Scientist: The target is a bacterial gamma-butyrobetaine hydroxylase-like N-terminal domain-containing protein.

Target sequence: MSFWDRIKPTERPLSATEAETSADGLHLRLLWEDGLKTDTSAQHLRQQCPCAGCVDEWTNKRTLDASQVPASLRITQVQPVGNYALSFVFSDGHSTGIYPWKLLRELTQPRG

Starting nanobody, numbered sequentially: EVQLVESGGGLVQAGGSLRLSCVASGITLDEGYNAWYRQPPGNERDWVATITDRLRIYADSVKGRFTVSRDNAKNTLYLQMNSLEPEDTATYYCWDNGYEIWGQGTLVTVSS

Co-folded model of the target and the binder:
Amino acid sequence: MSFWDRIKPTERPLSATEAETSADGLHLRLLWEDGLKTDTSAQHLRQQCPCAGCVDEWTNKRTLDASQVPASLRITQVQPVGNYALSFVFSDGHSTGIYPWKLLRELTQPRG
Amino acid sequence: EVQLVESGGGLVQAGGSLRLSCVASGITLDEGYNAWYRQPPGNERDWVATITDRLRIYADSVKGRFTVSRDNAKNTLYLQMNSLEPEDTATYYCWDNGYEIWGQGTLVTVSS
Repeated sequence: MSFWDRIKPTERPLSATEAETSADGLHLRLLWEDGLKTDTSAQHLRQQCPCAGCVDEWTNKRTLDASQVPASLRITQVQPVGNYALSFVFSDGHSTGIYPWKLLRELTQPRG
Repeated sequence: EVQLVESGGGLVQAGGSLRLSCVASGITLDEGYNAWYRQPPGNERDWVATITDRLRIYADSVKGRFTVSRDNAKNTLYLQMNSLEPEDTATYYCWDNGYEIWGQGTLVTVSS
């Protein structure tokens, strides 16, 4: 890929083209349109949930106590939100977070 | 009238393949998201796969074996099922997010 291909303006953030959970529901795995493969734990996604019940919208301070999210937390469902985000249903019943692609890319770590 | 009609189910031996179709009428499947679910005999309806314009999402139990696709010109959602196992036996339903409607289902039976 040439240098000039990398500096072309892109008006929208990169998105995933495939998503899946691990068999135990503990991990979200994404294939991105640029070929990157990422993996993020359900625990980390839940700890970083951006919804109004987890983040005070006036102060932007996290109201969820991250230490209370168990490592055994599972993703039970993955849903698209328009073309710009995913939402998840977690095993604790929480389902109100909307995770835009930019956030998902920041939260998920590259895995080879 | 708004409806989704599944077809393509039947009896198949383990290891075999089937292609399910879901034809929409009264609505357009363009740009929204659609999904396949299945209900094994005597069990709850389980999510199988979801598709948008750019993203395909699969339940772990079907990844690598099932492929969801959509032909917007034919207003039809597809599920290609390969390497079928007896555990795939279920009534398969398509779902449209925009109208929040289900089809009537098509039965898939996988014999050992």

Colleague: Every structure and effect on binding here comes from computation, with an interface score standing in for experiment.

Scientist: What do R56Q and I57V do in the nanobody's CDR2?

Colleague: The mutant is a poorer predicted binder, with no reliable pose. Originally, Arg56 pairs its backbone with target Thr17 and Ala19, while Ile57 rests against target Ala19, Val78 and Pro80. Valine may underfill that hydrophobic spot, but either mutation could be responsible.

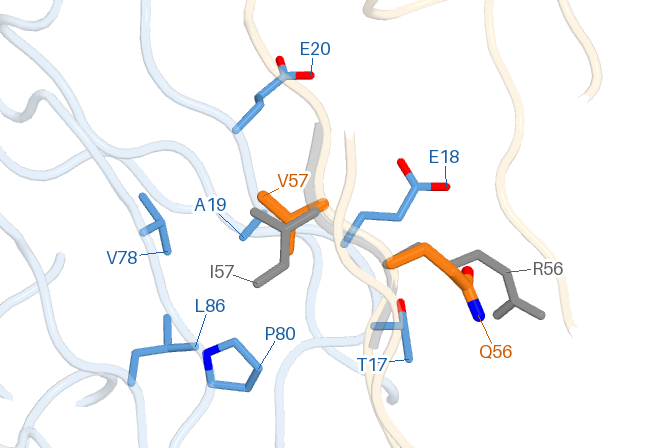
R56Q and I57V overlaid on the earlier pose near target Thr17, Ala19, Val78 and Pro80, with old side chains gray, new ones orange and target residues blue. Here and below, any dashes link polar atoms that lie close in one sampled model; the text goes by what most predictions agree on, which may be fewer bonds.

Scientist: And T50S, earlier in CDR2?

Colleague: Predicted binding is about the same. Serine touches target Pro80 as threonine does, so the methyl group seems dispensable.

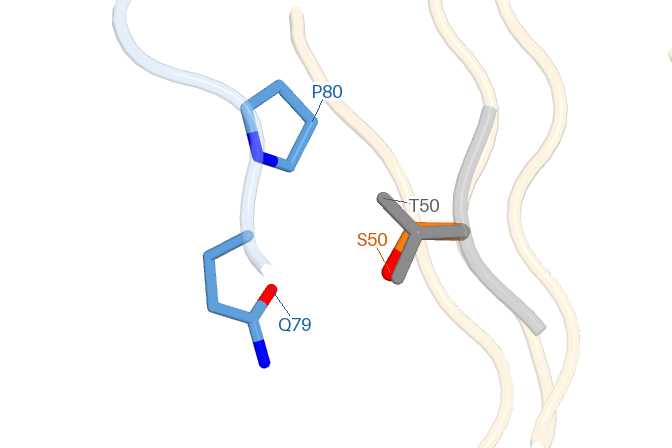
T50S beside target Gln79 and Pro80.

Scientist: What about D53E in that loop?

Colleague: It is level by the score. Either acid only grazes target Asn83, so extra length apparently offers little. Binder Ile57 loses contact with target Pro80, and we keep the starting design.

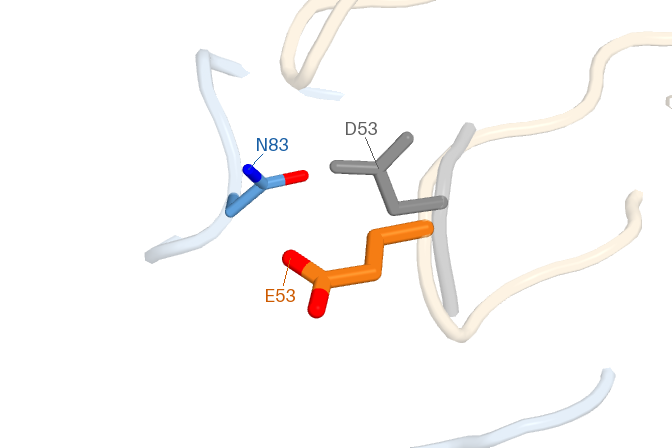
D53E near target Asn83.

Scientist: How does Y58K, further along CDR2, fare?

Colleague: It is predicted to bind much more tightly and becomes the working design. Tyr58 makes a backbone hydrogen bond with target Ala19. Lys58 keeps it, adds another with target Thr21 and lies against target Glu20. Binder Trp47 also gains contact with target Gln77 and Val78. Longer backbone pairing along the target strand may contribute.

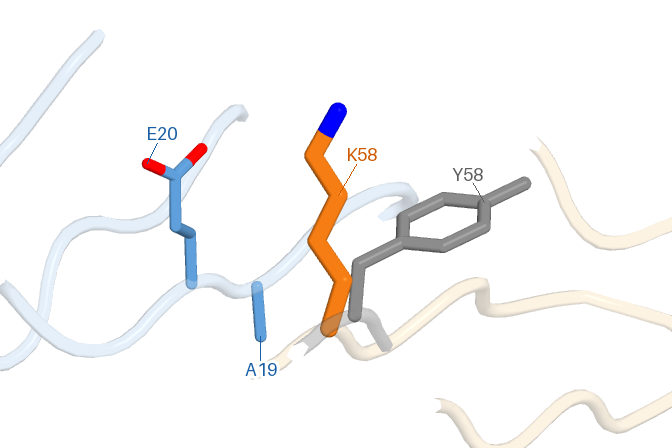
Y58K beside target Ala19 and Glu20.

Scientist: Next, L55I in CDR2?

Colleague: Predicted binding hardly moves, so it isn't kept. Isoleucine retains leucine's contacts with target Ala16, Thr17 and Glu18 but loses Trp101. Binder Arg56 gains a salt bridge to target Glu18, perhaps compensating.

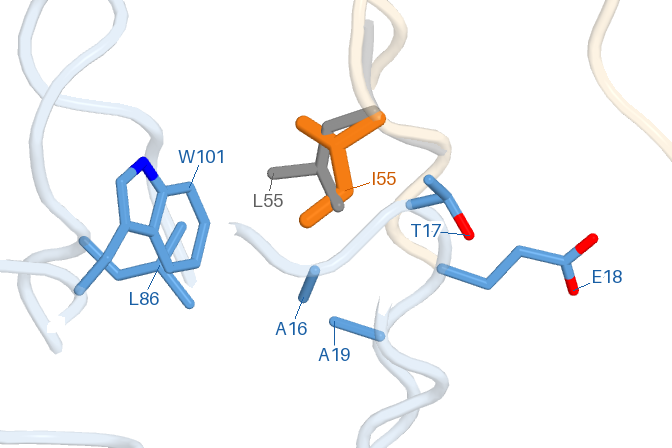
L55I among target Ala16, Thr17, Glu18 and Trp101.

Scientist: What if T50S and L55I come together with T52N?

Colleague: That mutant is expected to be a stronger binder, and all three join the working design. Ser50 trades contact with target Pro80 for a hydrogen bond to Gln79, which binder Tyr37 also bonds to. Asn52 stays against target Pro80, and its amide reaches the backbone of Gly82. Ile55 keeps leucine's contacts and adds target Pro80 and Leu86. This mutant alone can't apportion the credit.

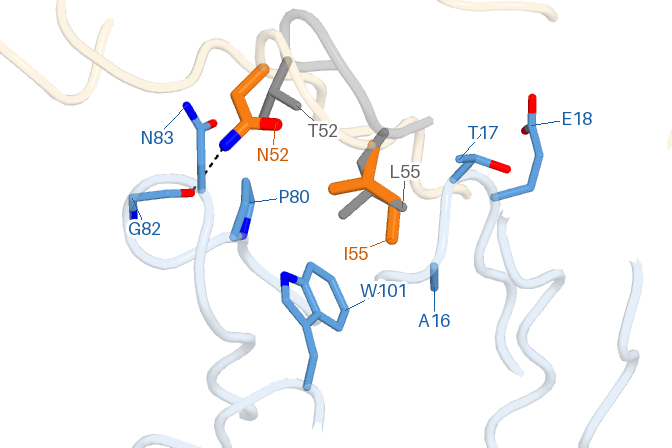
L55I and T52N near target Thr17, Pro80, Gly82 and Trp101.

Scientist: What happens with S50R and I57K?

Colleague: They are predicted to weaken binding sharply, and no dependable pose emerges. Arginine replaces the small serine bonded to target Gln79, while lysine puts a charge where Ile57 meets target Ala19, Val78, Gln79 and Pro80. Crowding or charge burial could explain it.

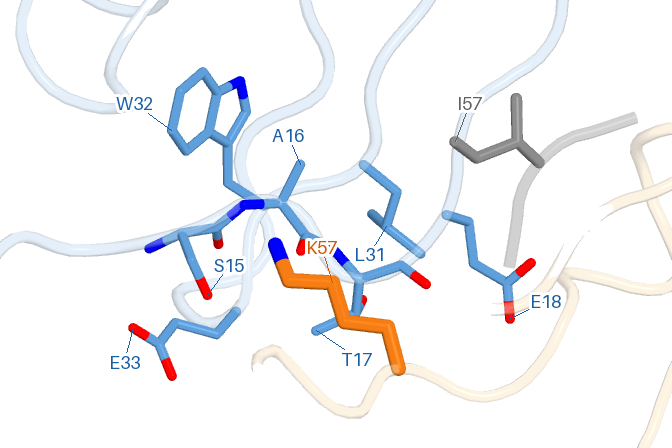
I57K overlaid on the earlier pose, with target Ala16, Thr17, Glu18 and Trp32.

Scientist: And N52L with R54L, both in CDR2?

Colleague: The pair is far inferior by the score, with the pose uncertain. Leucine's side chain can reproduce neither Asn52's hydrogen bond to target Gly82 nor Arg54's to target Ser15. The two effects can't be separated here.

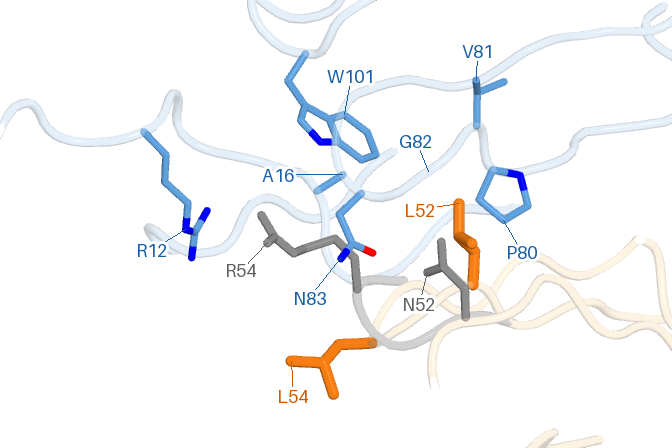
N52L and R54L overlaid on the earlier pose near target Arg12, Pro80, Gly82 and Asn83.

Scientist: Suppose we restore leucine with I55L?

Colleague: The mutant is predicted to bind more weakly. Leucine keeps target Ala16, Thr17, Glu18 and Trp101 but loses Pro80 and Leu86, and binder Lys63 loses its salt bridge to target Glu20. Since the two residues tied earlier, isoleucine's shape seems to help only in this setting, with Ser50 and Asn52 present.

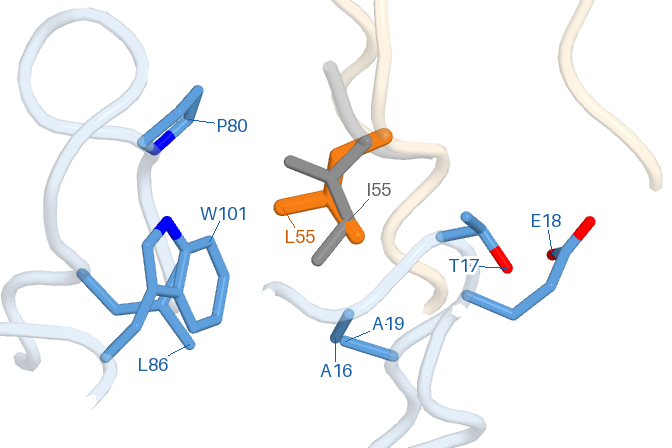
I55L among target Thr17, Pro80, Leu86 and Trp101.

Scientist: What does S50N do?

Colleague: It leaves predicted binding about unchanged. Asparagine bonds to the backbone of target Val78 in place of Gln79, and binder Tyr37 also lets go of Gln79. Compact polar residues appear interchangeable here, and Ser50 stays.

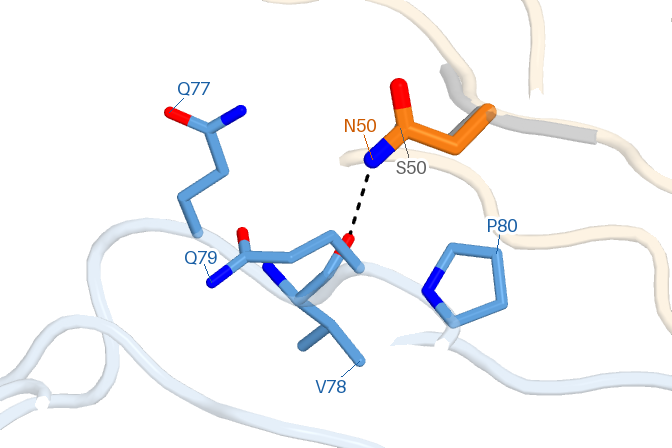
S50N beside target Val78, Gln79 and Pro80.

Scientist: How about N52T with D53T?

Colleague: That is a much poorer predicted binder. Thr52 still touches target Pro80 but lacks the bond to Gly82, and Thr53 has no lasting contact where aspartate brushed target Asn83. Binder Tyr37 and Ser50 both lose their bonds to target Gln79. Asn52 may support this polar network, though D53T could also matter.

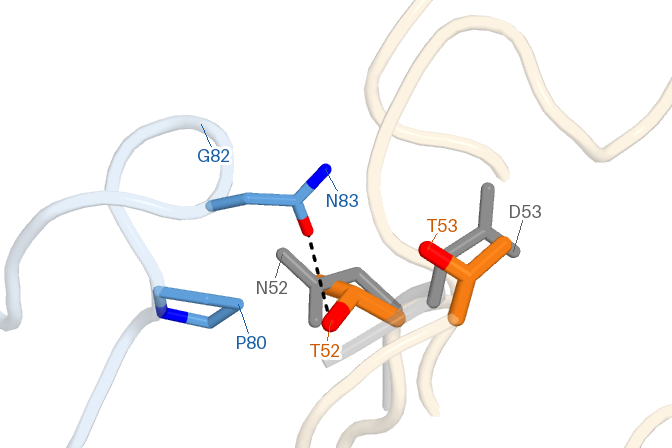
N52T and D53T near target Pro80, Gly82 and Asn83.

Scientist: And R54K?

Colleague: The score shows no real difference, so the working design stands. Lysine keeps contact with target Asn83 and gives up the hydrogen bond to Ser15, suggesting that bond matters little. Like arginine, it leaves a positive charge near target Arg12.

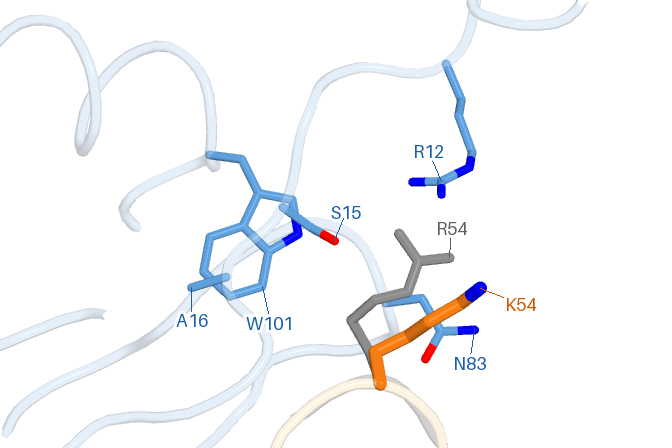
R54K near target Arg12, Ser15 and Asn83.

Scientist: What about Y33L in CDR1, together with I55E?

Colleague: This mutant is expected to be a far weaker binder, and its placement is unresolved. Tyr33's ring had covered target Gln79 and Pro80. Glutamate brings a charge to Ile55's largely nonpolar site beside target Pro80, Leu86 and Trp101. Either change might disrupt the packing.

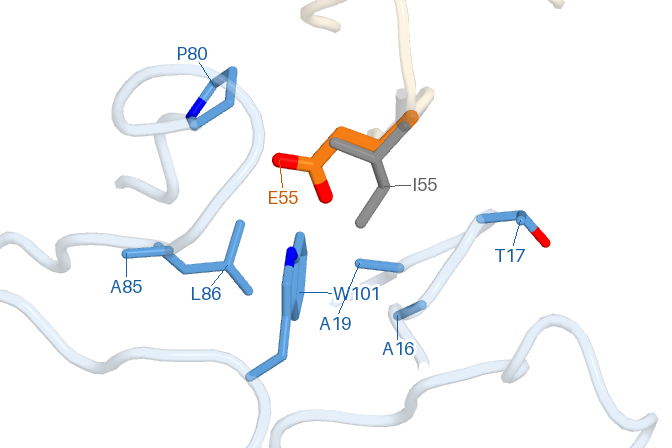
I55E overlaid on the earlier pose among target Pro80, Leu86 and Trp101.

Scientist: And S50D, R54G and A59N, all in CDR2?

Colleague: Together they are predicted to weaken binding greatly, leaving no trustworthy pose. Aspartate adds charge beside target Gln79, glycine removes Arg54's contacts with target Arg12, Ser15 and Asn83, and asparagine enlarges a residue that only skimmed target Thr21. Glycine might also loosen the loop, but no single cause stands out.

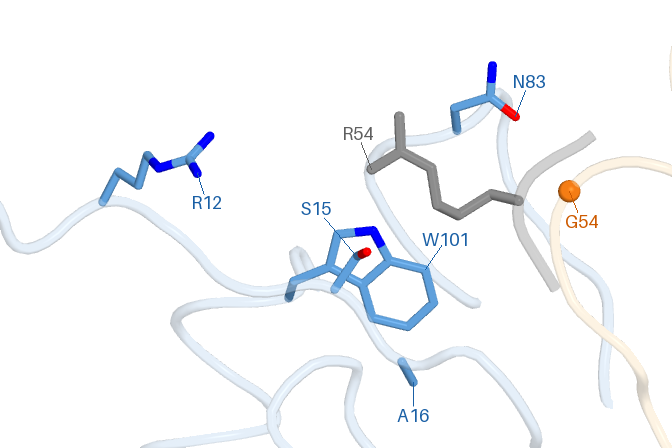
R54G near target Arg12, Ser15 and Asn83.

Scientist: What does reversing a charge with K58E do?

Colleague: Predicted binding stays much the same, and it isn't adopted. Glutamate keeps lysine's backbone bond with target Ala19, although binder Lys63 loses its salt bridge to target Glu20. That argues against positive charge explaining the earlier predicted gain from Y58K.

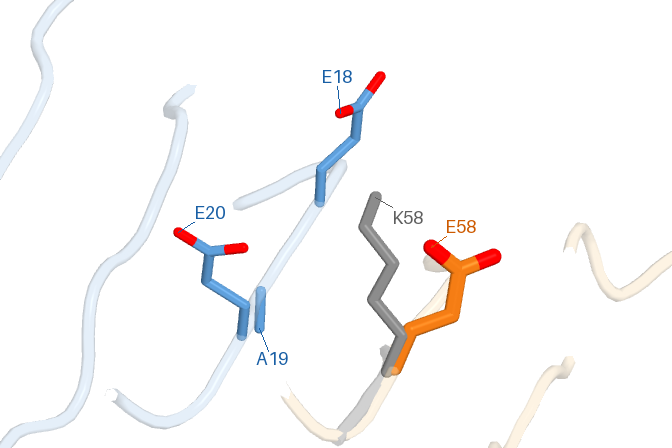
K58E beside target Glu18, Ala19 and Glu20.

Scientist: What about R54I with K58Y?

Colleague: The mutant is far superior by the score and becomes the working design. Ile54 gives up contact with target Arg12 and Ser15, keeps Asn83 and gains Trp101. Tyr58 pairs its backbone with both target Ala19 and Thr21, where lysine now held only Ala19. Replacing a repulsive charge with hydrophobic packing plausibly helps, but neither mutation appears alone in this background.

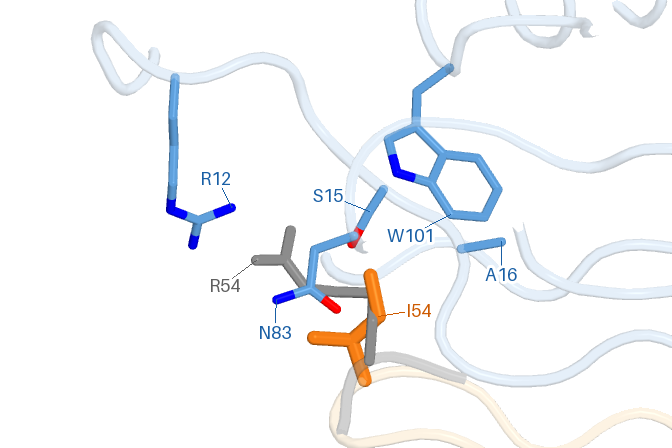
R54I near target Arg12, Asn83 and Trp101.

Scientist: And Y33K with N52I?

Colleague: The mutant is predicted to bind much more weakly, without a convincing pose. Lysine removes the ring lying on target Gln79 and Pro80, and isoleucine cannot make Asn52's hydrogen bonds to target Gly82 and Asn83. Either loss could be decisive.

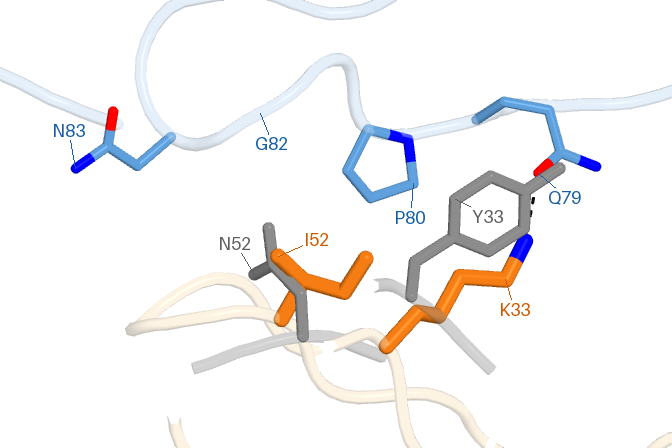
Y33K and N52I near target Gln79, Pro80, Gly82 and Asn83.

Scientist: Which design comes out best overall?

Colleague: The one carrying T50S, T52N, R54I and L55I, with Tyr58 restored. It is a far better predicted binder than the start, and its modelled interface is confident.

Final sequence: EVQLVESGGGLVQAGGSLRLSCVASGITLDEGYNAWYRQPPGNERDWVASINDIIRIYADSVKGRFTVSRDNAKNTLYLQMNSLEPEDTATYYCWDNGYEIWGQGTLVTVSS

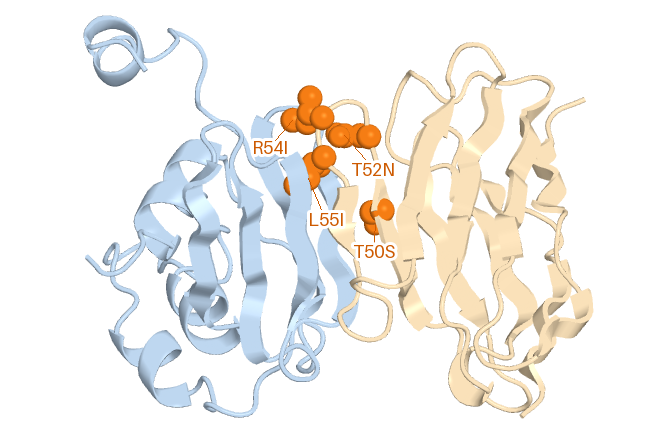
The final complex, with the target pale blue, the binder pale orange and side chains that differ from the start as orange spheres.

Scientist: So what does this target want from a binder?

Colleague: The predictions favor a CDR2 that pairs its backbone, through Arg56 and Tyr58, with the target strand at Thr17, Ala19 and Thr21. Position 58 accepts varied side chains, depending on context. Beside that pairing, they favor isoleucines at binder positions 54, 55 and 57, covering a patch that includes target Ala19, Val78, Pro80 and Trp101, with binder Tyr33 over target Gln79 and Pro80.

At binder position 50 they favor a compact, uncharged polar residue, and at 52 an asparagine reaching target Gly82 and Asn83. The nanobody's framework contributes too: Tyr37 and Trp47 meet the target strand around Gln77, Asp60 bonds to the target backbone from Ala23 to Gly25, and Lys63 pairs with target Glu20.

They disfavor charges at binder positions 33, 50, 55 and 57, and the loss of Tyr33's ring or Asn52's amide. Those warnings all come from combined mutations, so the blame at any one position remains an inference.